The target was the archaeal large ribosomal subunit protein uL13. Its binding site spanned helices, a short strand and loops, where hydrophobic side chains lay among lysines and arginines.

Target sequence: MRIIDASGCIVGRLASSVAKGLLNGDQIHVINAEMAVFSGTKEMVFGEYIGKRKLNHPRKGPYYPRMPHMMLKRAVRGMIPYQKPRGREAFKRLKVDVGKPTSVGDEKVEMVDKAKMNNYSKYVTLGEVSKVLGAKF

Starting 64-residue minibinder: DDDDEDLLEYAKRFFKKKKGEDPIEYLIAAIIMYQAVKDSDDDSPELKELLKKLEKEIERLKNQ

All structures and binding effects described here were computed, not measured. Each mutant was made from, and compared with, the best design so far, termed the template. Substitutions always refer to the binder.

## Mutant 1

The combination p.Asp3Tyr + p.Glu25Trp + p.Gln35Glu was predicted to bind more tightly and became the template. In a shifted pose, binder position 3 traded salt bridges for packing against target Ser16, Ala19, Lys20 and Leu23, plus a hydrogen bond to the Met79 backbone. Position 25 left target Arg66 for Tyr64, Pro65, Met71 and Arg74, while position 35 moved its hydrogen bond from the backbone of target Ser39 to that of Gly12. Burying aromatic surface plausibly helped, although no substitution was isolated.

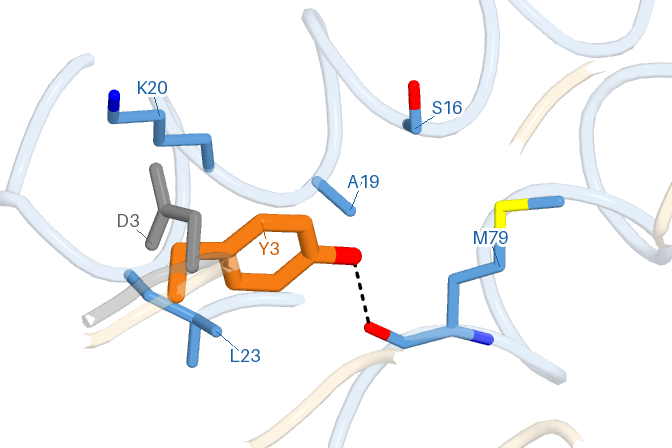
Substitution p.Asp3Tyr (old side chain gray, overlaid on the new pose; new side chain orange) beside target Ser16, Ala19, Lys20, Leu23 and Met79 (blue). The close-ups each come from a single predicted structure, whose polar contacts are dashed; the text goes by what most predictions agree on, which may be fewer bonds.

## Mutant 2

With p.Ala36Ser, a weaker binder was expected. This helix 2 position still met target Met79 and added Gly12, but binder Met33 lost Met79. A hydroxyl may have suited this nonpolar surface poorly.

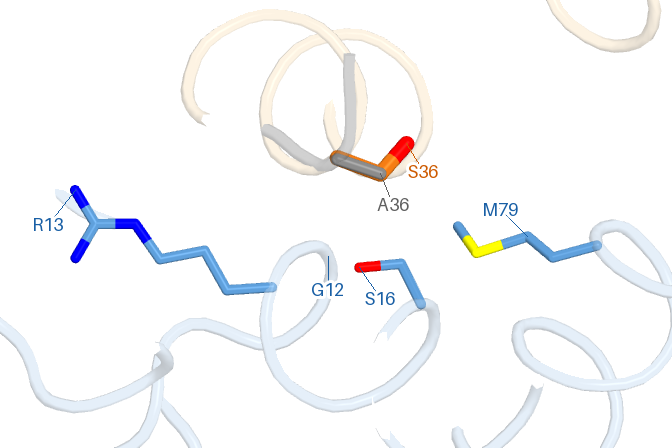
Substitution p.Ala36Ser near target Gly12 and Met79.

## Mutant 3

Mutant p.Tyr3Gly + p.Ala36Leu + p.Lys62Leu was predicted to bind much more weakly. The pose moved, binder residue 36 added target Gly12, and residue 62 exchanged target Met44 and Gly47 for Tyr49 and Arg53. Glycine at position 3 surrendered the tyrosine's packing and hydrogen bond, a likely contributor to the loss.

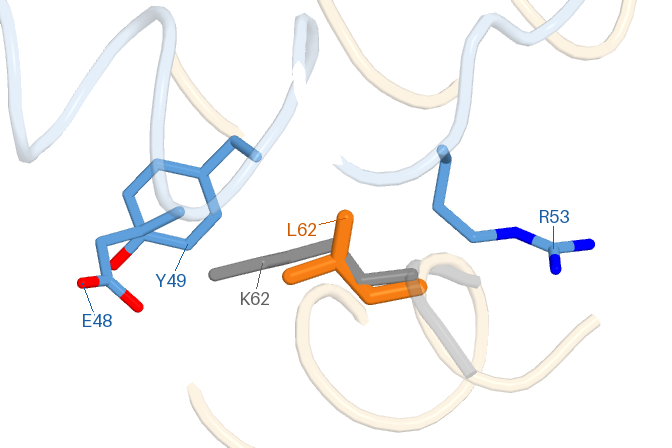
Substitution p.Lys62Leu near target Tyr49 and Arg53, with the old binder overlaid on the new pose.

## Mutant 4

Alone, p.Lys62Ser was expected to yield a weaker binder. The helix 3 lysine had hydrogen-bonded to the backbone of target Met44 and rested against Gly47. Serine only grazed them, suggesting that this position needed a longer reach.

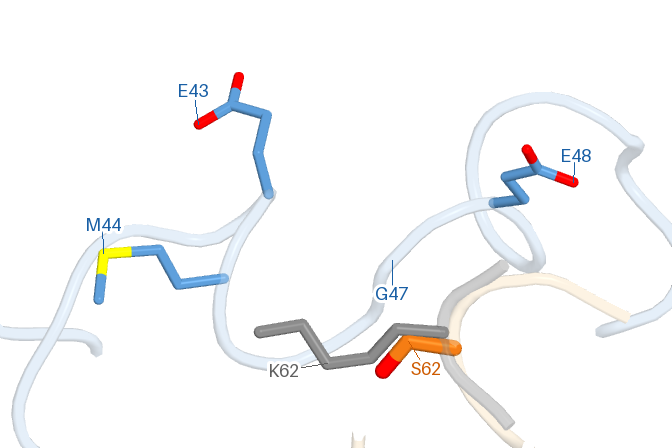
Substitution p.Lys62Ser beside target Met44, Gly47 and Glu48.

## Mutant 5

The p.Asp39Gly mutant was predicted to bind more tightly and was carried forward. Packing and a salt bridge with target Arg13 gave way to a backbone hydrogen bond with the same residue. Glycine may have eased the backbone's approach, but the contacts alone did not explain the gain.

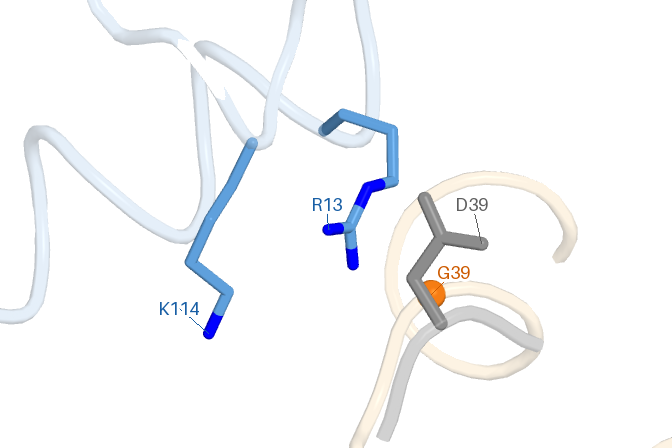
Substitution p.Asp39Gly with target Arg13 and Lys114.

## Mutant 6

A far weaker binder was expected from p.Tyr10Phe + p.Trp25Tyr + p.Glu35Phe, and no reliable complex emerged. In the template, these positions had met target Met79 to Pro81, the Tyr64 region and Gly12, respectively. The first two stayed aromatic, whereas the phenylalanine side chain at 35 could not reproduce glutamate's hydrogen bond, one possible cause.

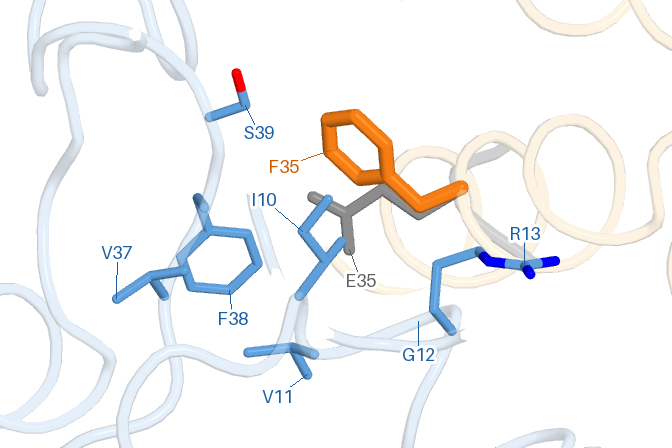
Substitution p.Glu35Phe, placed on the template pose, near target Ile10, Gly12 and Phe38.

## Mutant 7

For p.Ile32Asn + p.Glu35Val + p.Leu61Tyr, predicted binding was much weaker, with no dependable placement. Binder Ile32 had nestled among target Val11, Phe38 and Ala75, a poor setting for a polar amide, and valine lacked glutamate's hydrogen-bonding group. Binder Leu61 had merely brushed target Tyr49. The three effects could not be separated.

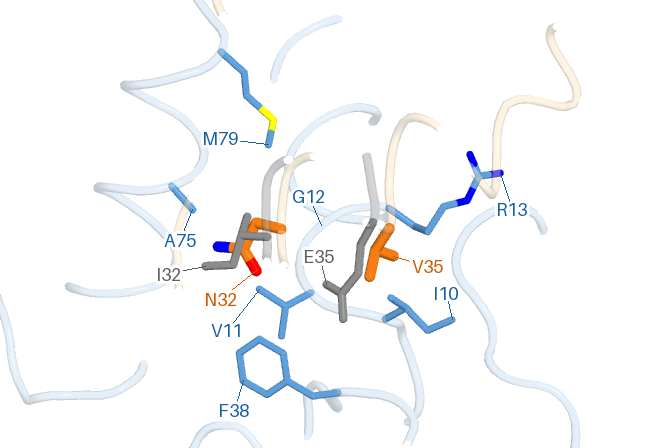
Substitutions p.Ile32Asn + p.Glu35Val on the template pose, with target Val11, Gly12, Phe38 and Ala75.

## Mutant 8

The pair p.Lys17Glu + p.Glu35Met was predicted to bind far more weakly, leaving the binder's position uncertain. Binder Lys17 had scarcely reached target Gly78, so losing glutamate's bond to target Gly12 seemed the likelier cause, though charge reversal could have contributed.

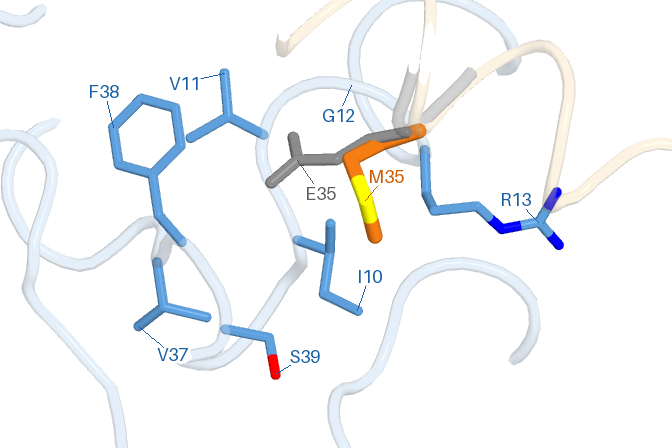
Substitution p.Glu35Met on the template pose, beside target Ile10, Gly12 and Ser39.

## Mutant 9

Mutant p.Tyr10Ala + p.Asp22Leu + p.Lys62His was predicted to bind about as tightly as the template, which was retained. Binder residue 10 kept target Met79 but lost Ile80 and Pro81, residue 22 lost target Tyr64, and histidine preserved the bond to the target Met44 backbone. New contacts, including a salt bridge from binder Asp6 to target Arg86, may have compensated.

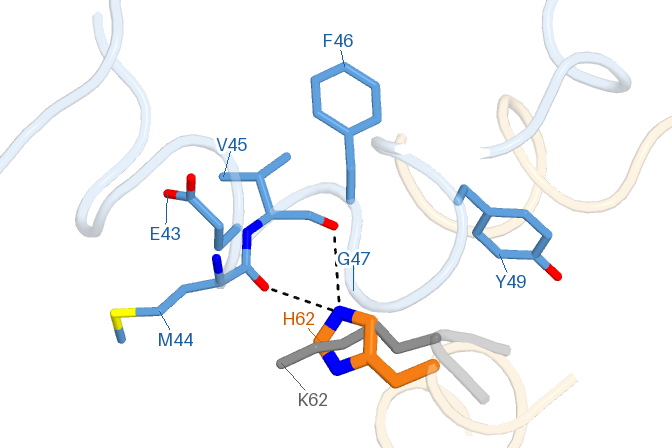
Substitution p.Lys62His near target Met44, Val45 and Gly47.

## Mutant 10

With p.Glu21Asp + p.Ile24Leu, the design was expected to be a weaker binder. Aspartate, one methylene shorter, lost the salt bridge to target Arg74. Leucine kept target Tyr49 and Leu133 but exchanged Arg53 and Tyr64 for Phe46. Reach or shape apparently mattered even with charge and hydrophobicity conserved.

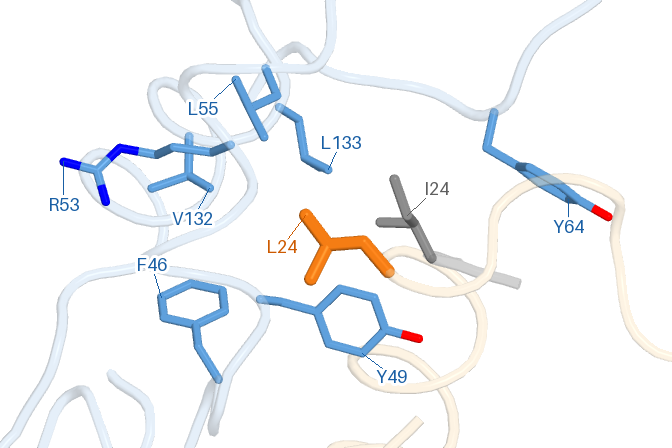
Substitution p.Ile24Leu among target Phe46, Tyr49, Tyr64 and Leu133.

## Mutant 11

Much weaker binding was predicted for p.Tyr10Ile + p.Glu35Phe, which had no trustworthy pose. Binder Tyr10 had covered target Met79 to Pro81, yet alanine had been tolerated there in mutant 9. Suspicion therefore fell mainly on replacing the glutamate beside target Gly12.

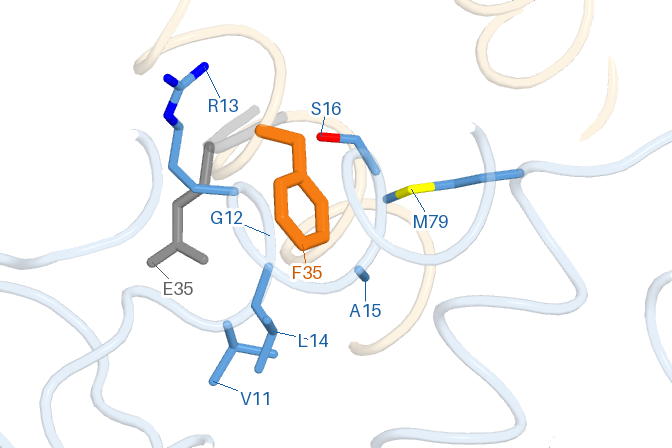
Substitution p.Glu35Phe on the template pose, near target Val11, Gly12 and Arg13.

## Mutant 12

The p.Tyr3Asp + p.Trp25Ile mutant was expected to be a much weaker binder. Aspartate only skimmed target Lys20, abandoning the tyrosine's broad footprint. Isoleucine kept target Tyr64 and gained Leu133 but lost Met71 and Arg74. This was consistent with a need for a large ring at one or both positions.

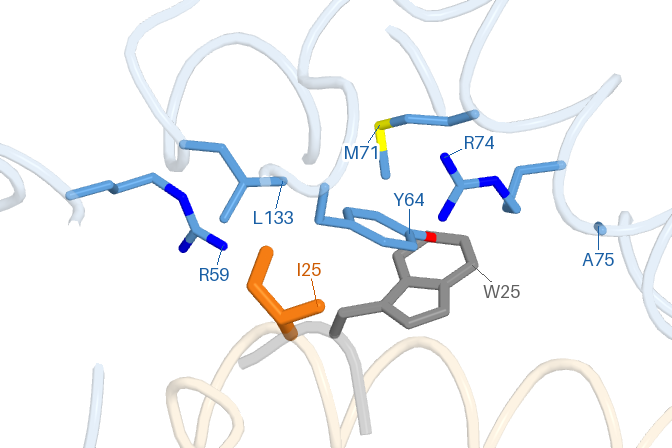
Substitution p.Trp25Ile with target Tyr64, Met71, Arg74 and Leu133.

## Mutant 13

Carrying p.Arg13Asn + p.Glu35Lys, the design was predicted to bind far more weakly and could not be placed reliably. Binder Arg13 had lacked a stable partner, which pointed toward position 35. Unlike a carboxylate, lysine's ammonium group cannot accept a hydrogen bond from a backbone such as that of target Gly12.

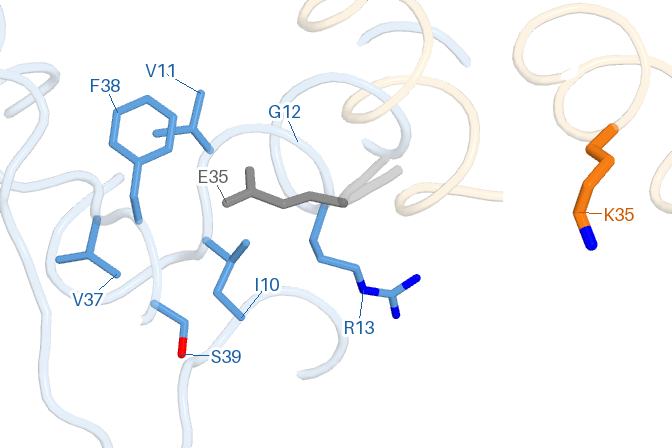
Substitution p.Glu35Lys on the template pose, beside target Ile10, Gly12 and Arg13.

## Mutant 14

A stronger binder was expected from p.Asp22His + p.Lys62Leu, which became the template. Aspartate had met only target Tyr64; histidine added Pro58, Gly61 and Pro62 and hydrogen-bonded to the His57 and Lys60 backbones. Leucine gave up the bond to target Met44 and lay against Phe46 and Tyr49. Both the richer loop contacts and the hydrophobic packing may have contributed, although the same leucine had not rescued mutant 3.

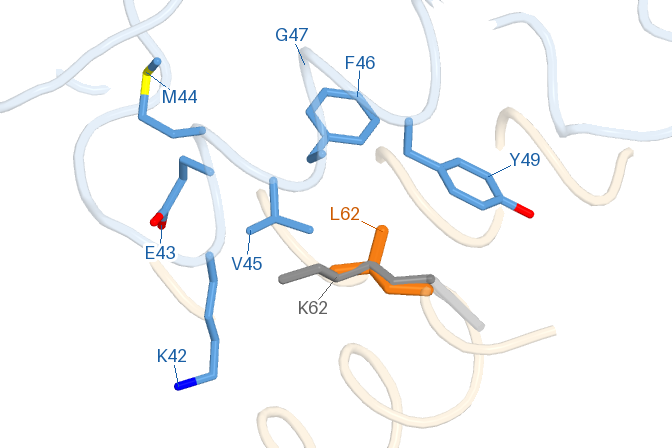
Substitution p.Lys62Leu near target Met44, Phe46 and Tyr49.

## Mutant 15

The single mutant p.Lys38Asp was predicted to bind more weakly. Lysine had made no lasting contact, and aspartate gained a salt bridge to target Arg13. However, binder Glu21 lost target Arg74, and binder His22 lost target Lys60 and Tyr64. These distant losses may have outweighed the new ion pair and added packing elsewhere.

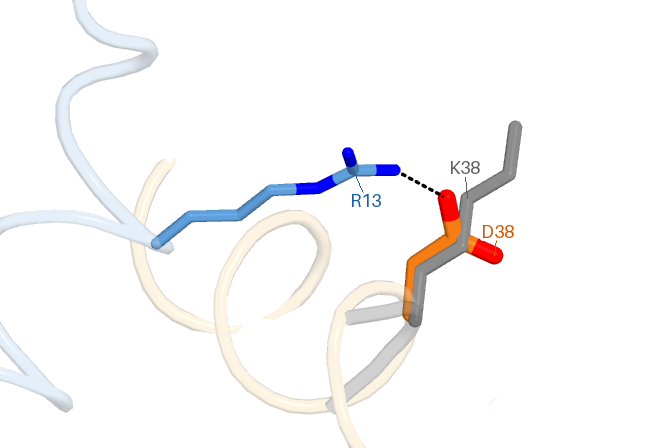
Substitution p.Lys38Asp beside target Arg13.

## Mutant 16

Together, p.Tyr10Arg + p.Ile24Val + p.Ala29Gly were expected to give a weaker binder. Arginine still engaged target Met79 to Pro81, while the smaller valine lost target Pro58. Binder position 29 had no persistent contact before or after, but glycine could have destabilized helix 2.

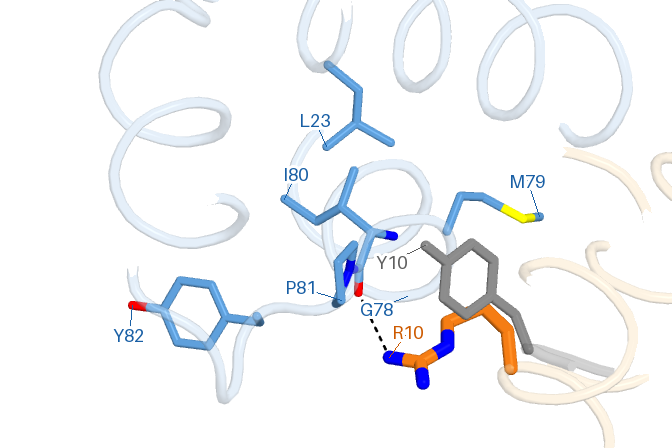
Substitution p.Tyr10Arg with target Met79, Ile80 and Pro81.

## Mutant 17

The combination p.Asp6Ile + p.Met33Trp + p.Lys38Asp was predicted to bind much more weakly, without a credible pose. Of the replaced binder residues, only Met33 had consistently touched the target, at Met79. Tryptophan may have crowded that contact, compounding the predicted penalty of p.Lys38Asp alone.

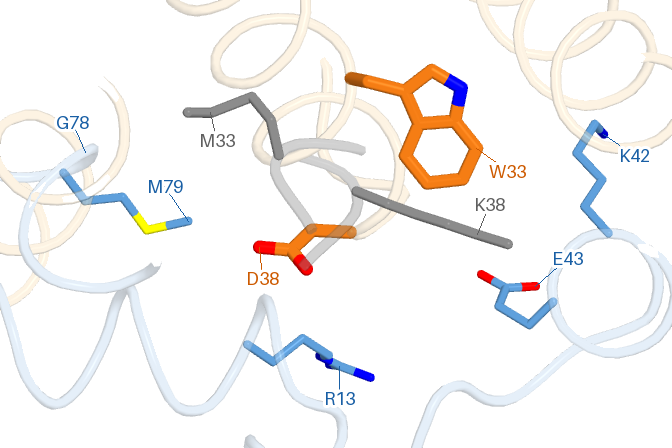
Substitutions p.Met33Trp + p.Lys38Asp on the template pose, with target Arg13, Lys42 and Met79.

## The resulting design

The best design was mutant 14, carrying p.Asp3Tyr + p.Asp22His + p.Glu25Trp + p.Gln35Glu + p.Asp39Gly + p.Lys62Leu. It was predicted to bind far more tightly than the starting design, through a confidently modelled interface.

Final sequence: DDYDEDLLEYAKRFFKKKKGEHPIWYLIAAIIMYEAVKGSDDDSPELKELLKKLEKEIERLLNQ

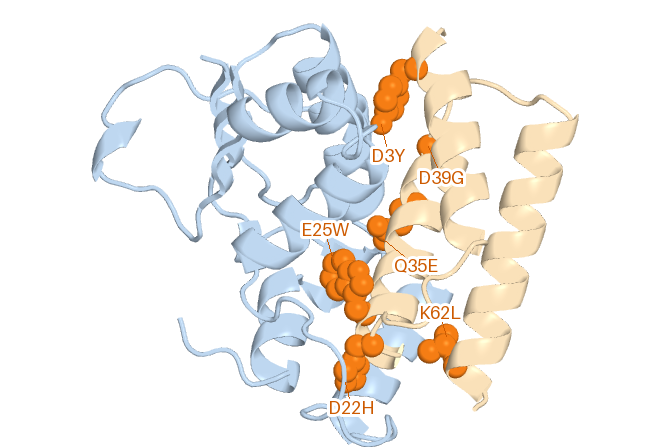
The final complex, with the target pale blue, the binder pale orange and side chains differing from the start as orange spheres.

The predictions favored a hydrophobic face on binder helix 2, where Ile24, Leu27, Ile28, Ile31 and Ile32 covered a target surface including Val11, Phe38, Phe46, Tyr49, Met71 and Leu133. They also favored large aromatics, with binder Tyr3 against the target helix bearing Lys20 and binder Trp25 among target Tyr64, Met71 and Arg74. Binder His22 at the target's His57 to Tyr64 loop and binder Leu62 against target Phe46 and Tyr49 were favored as a pair.

Polar contacts appeared to depend on precise placement: binder Glu35 at the target Gly12 backbone, binder Glu21 at target Arg74, and glycine rather than aspartate at position 39. Every mutant replacing Glu35 lost a reliable pose, although each carried other substitutions. The predictions argued directly against serine at binder positions 36 or 62 and aspartate at 38 and, less certainly, against smaller residues at 3, 21 or 25, a polar one at 32, a bulky one at 33, and hydrophobic or positive ones at 35.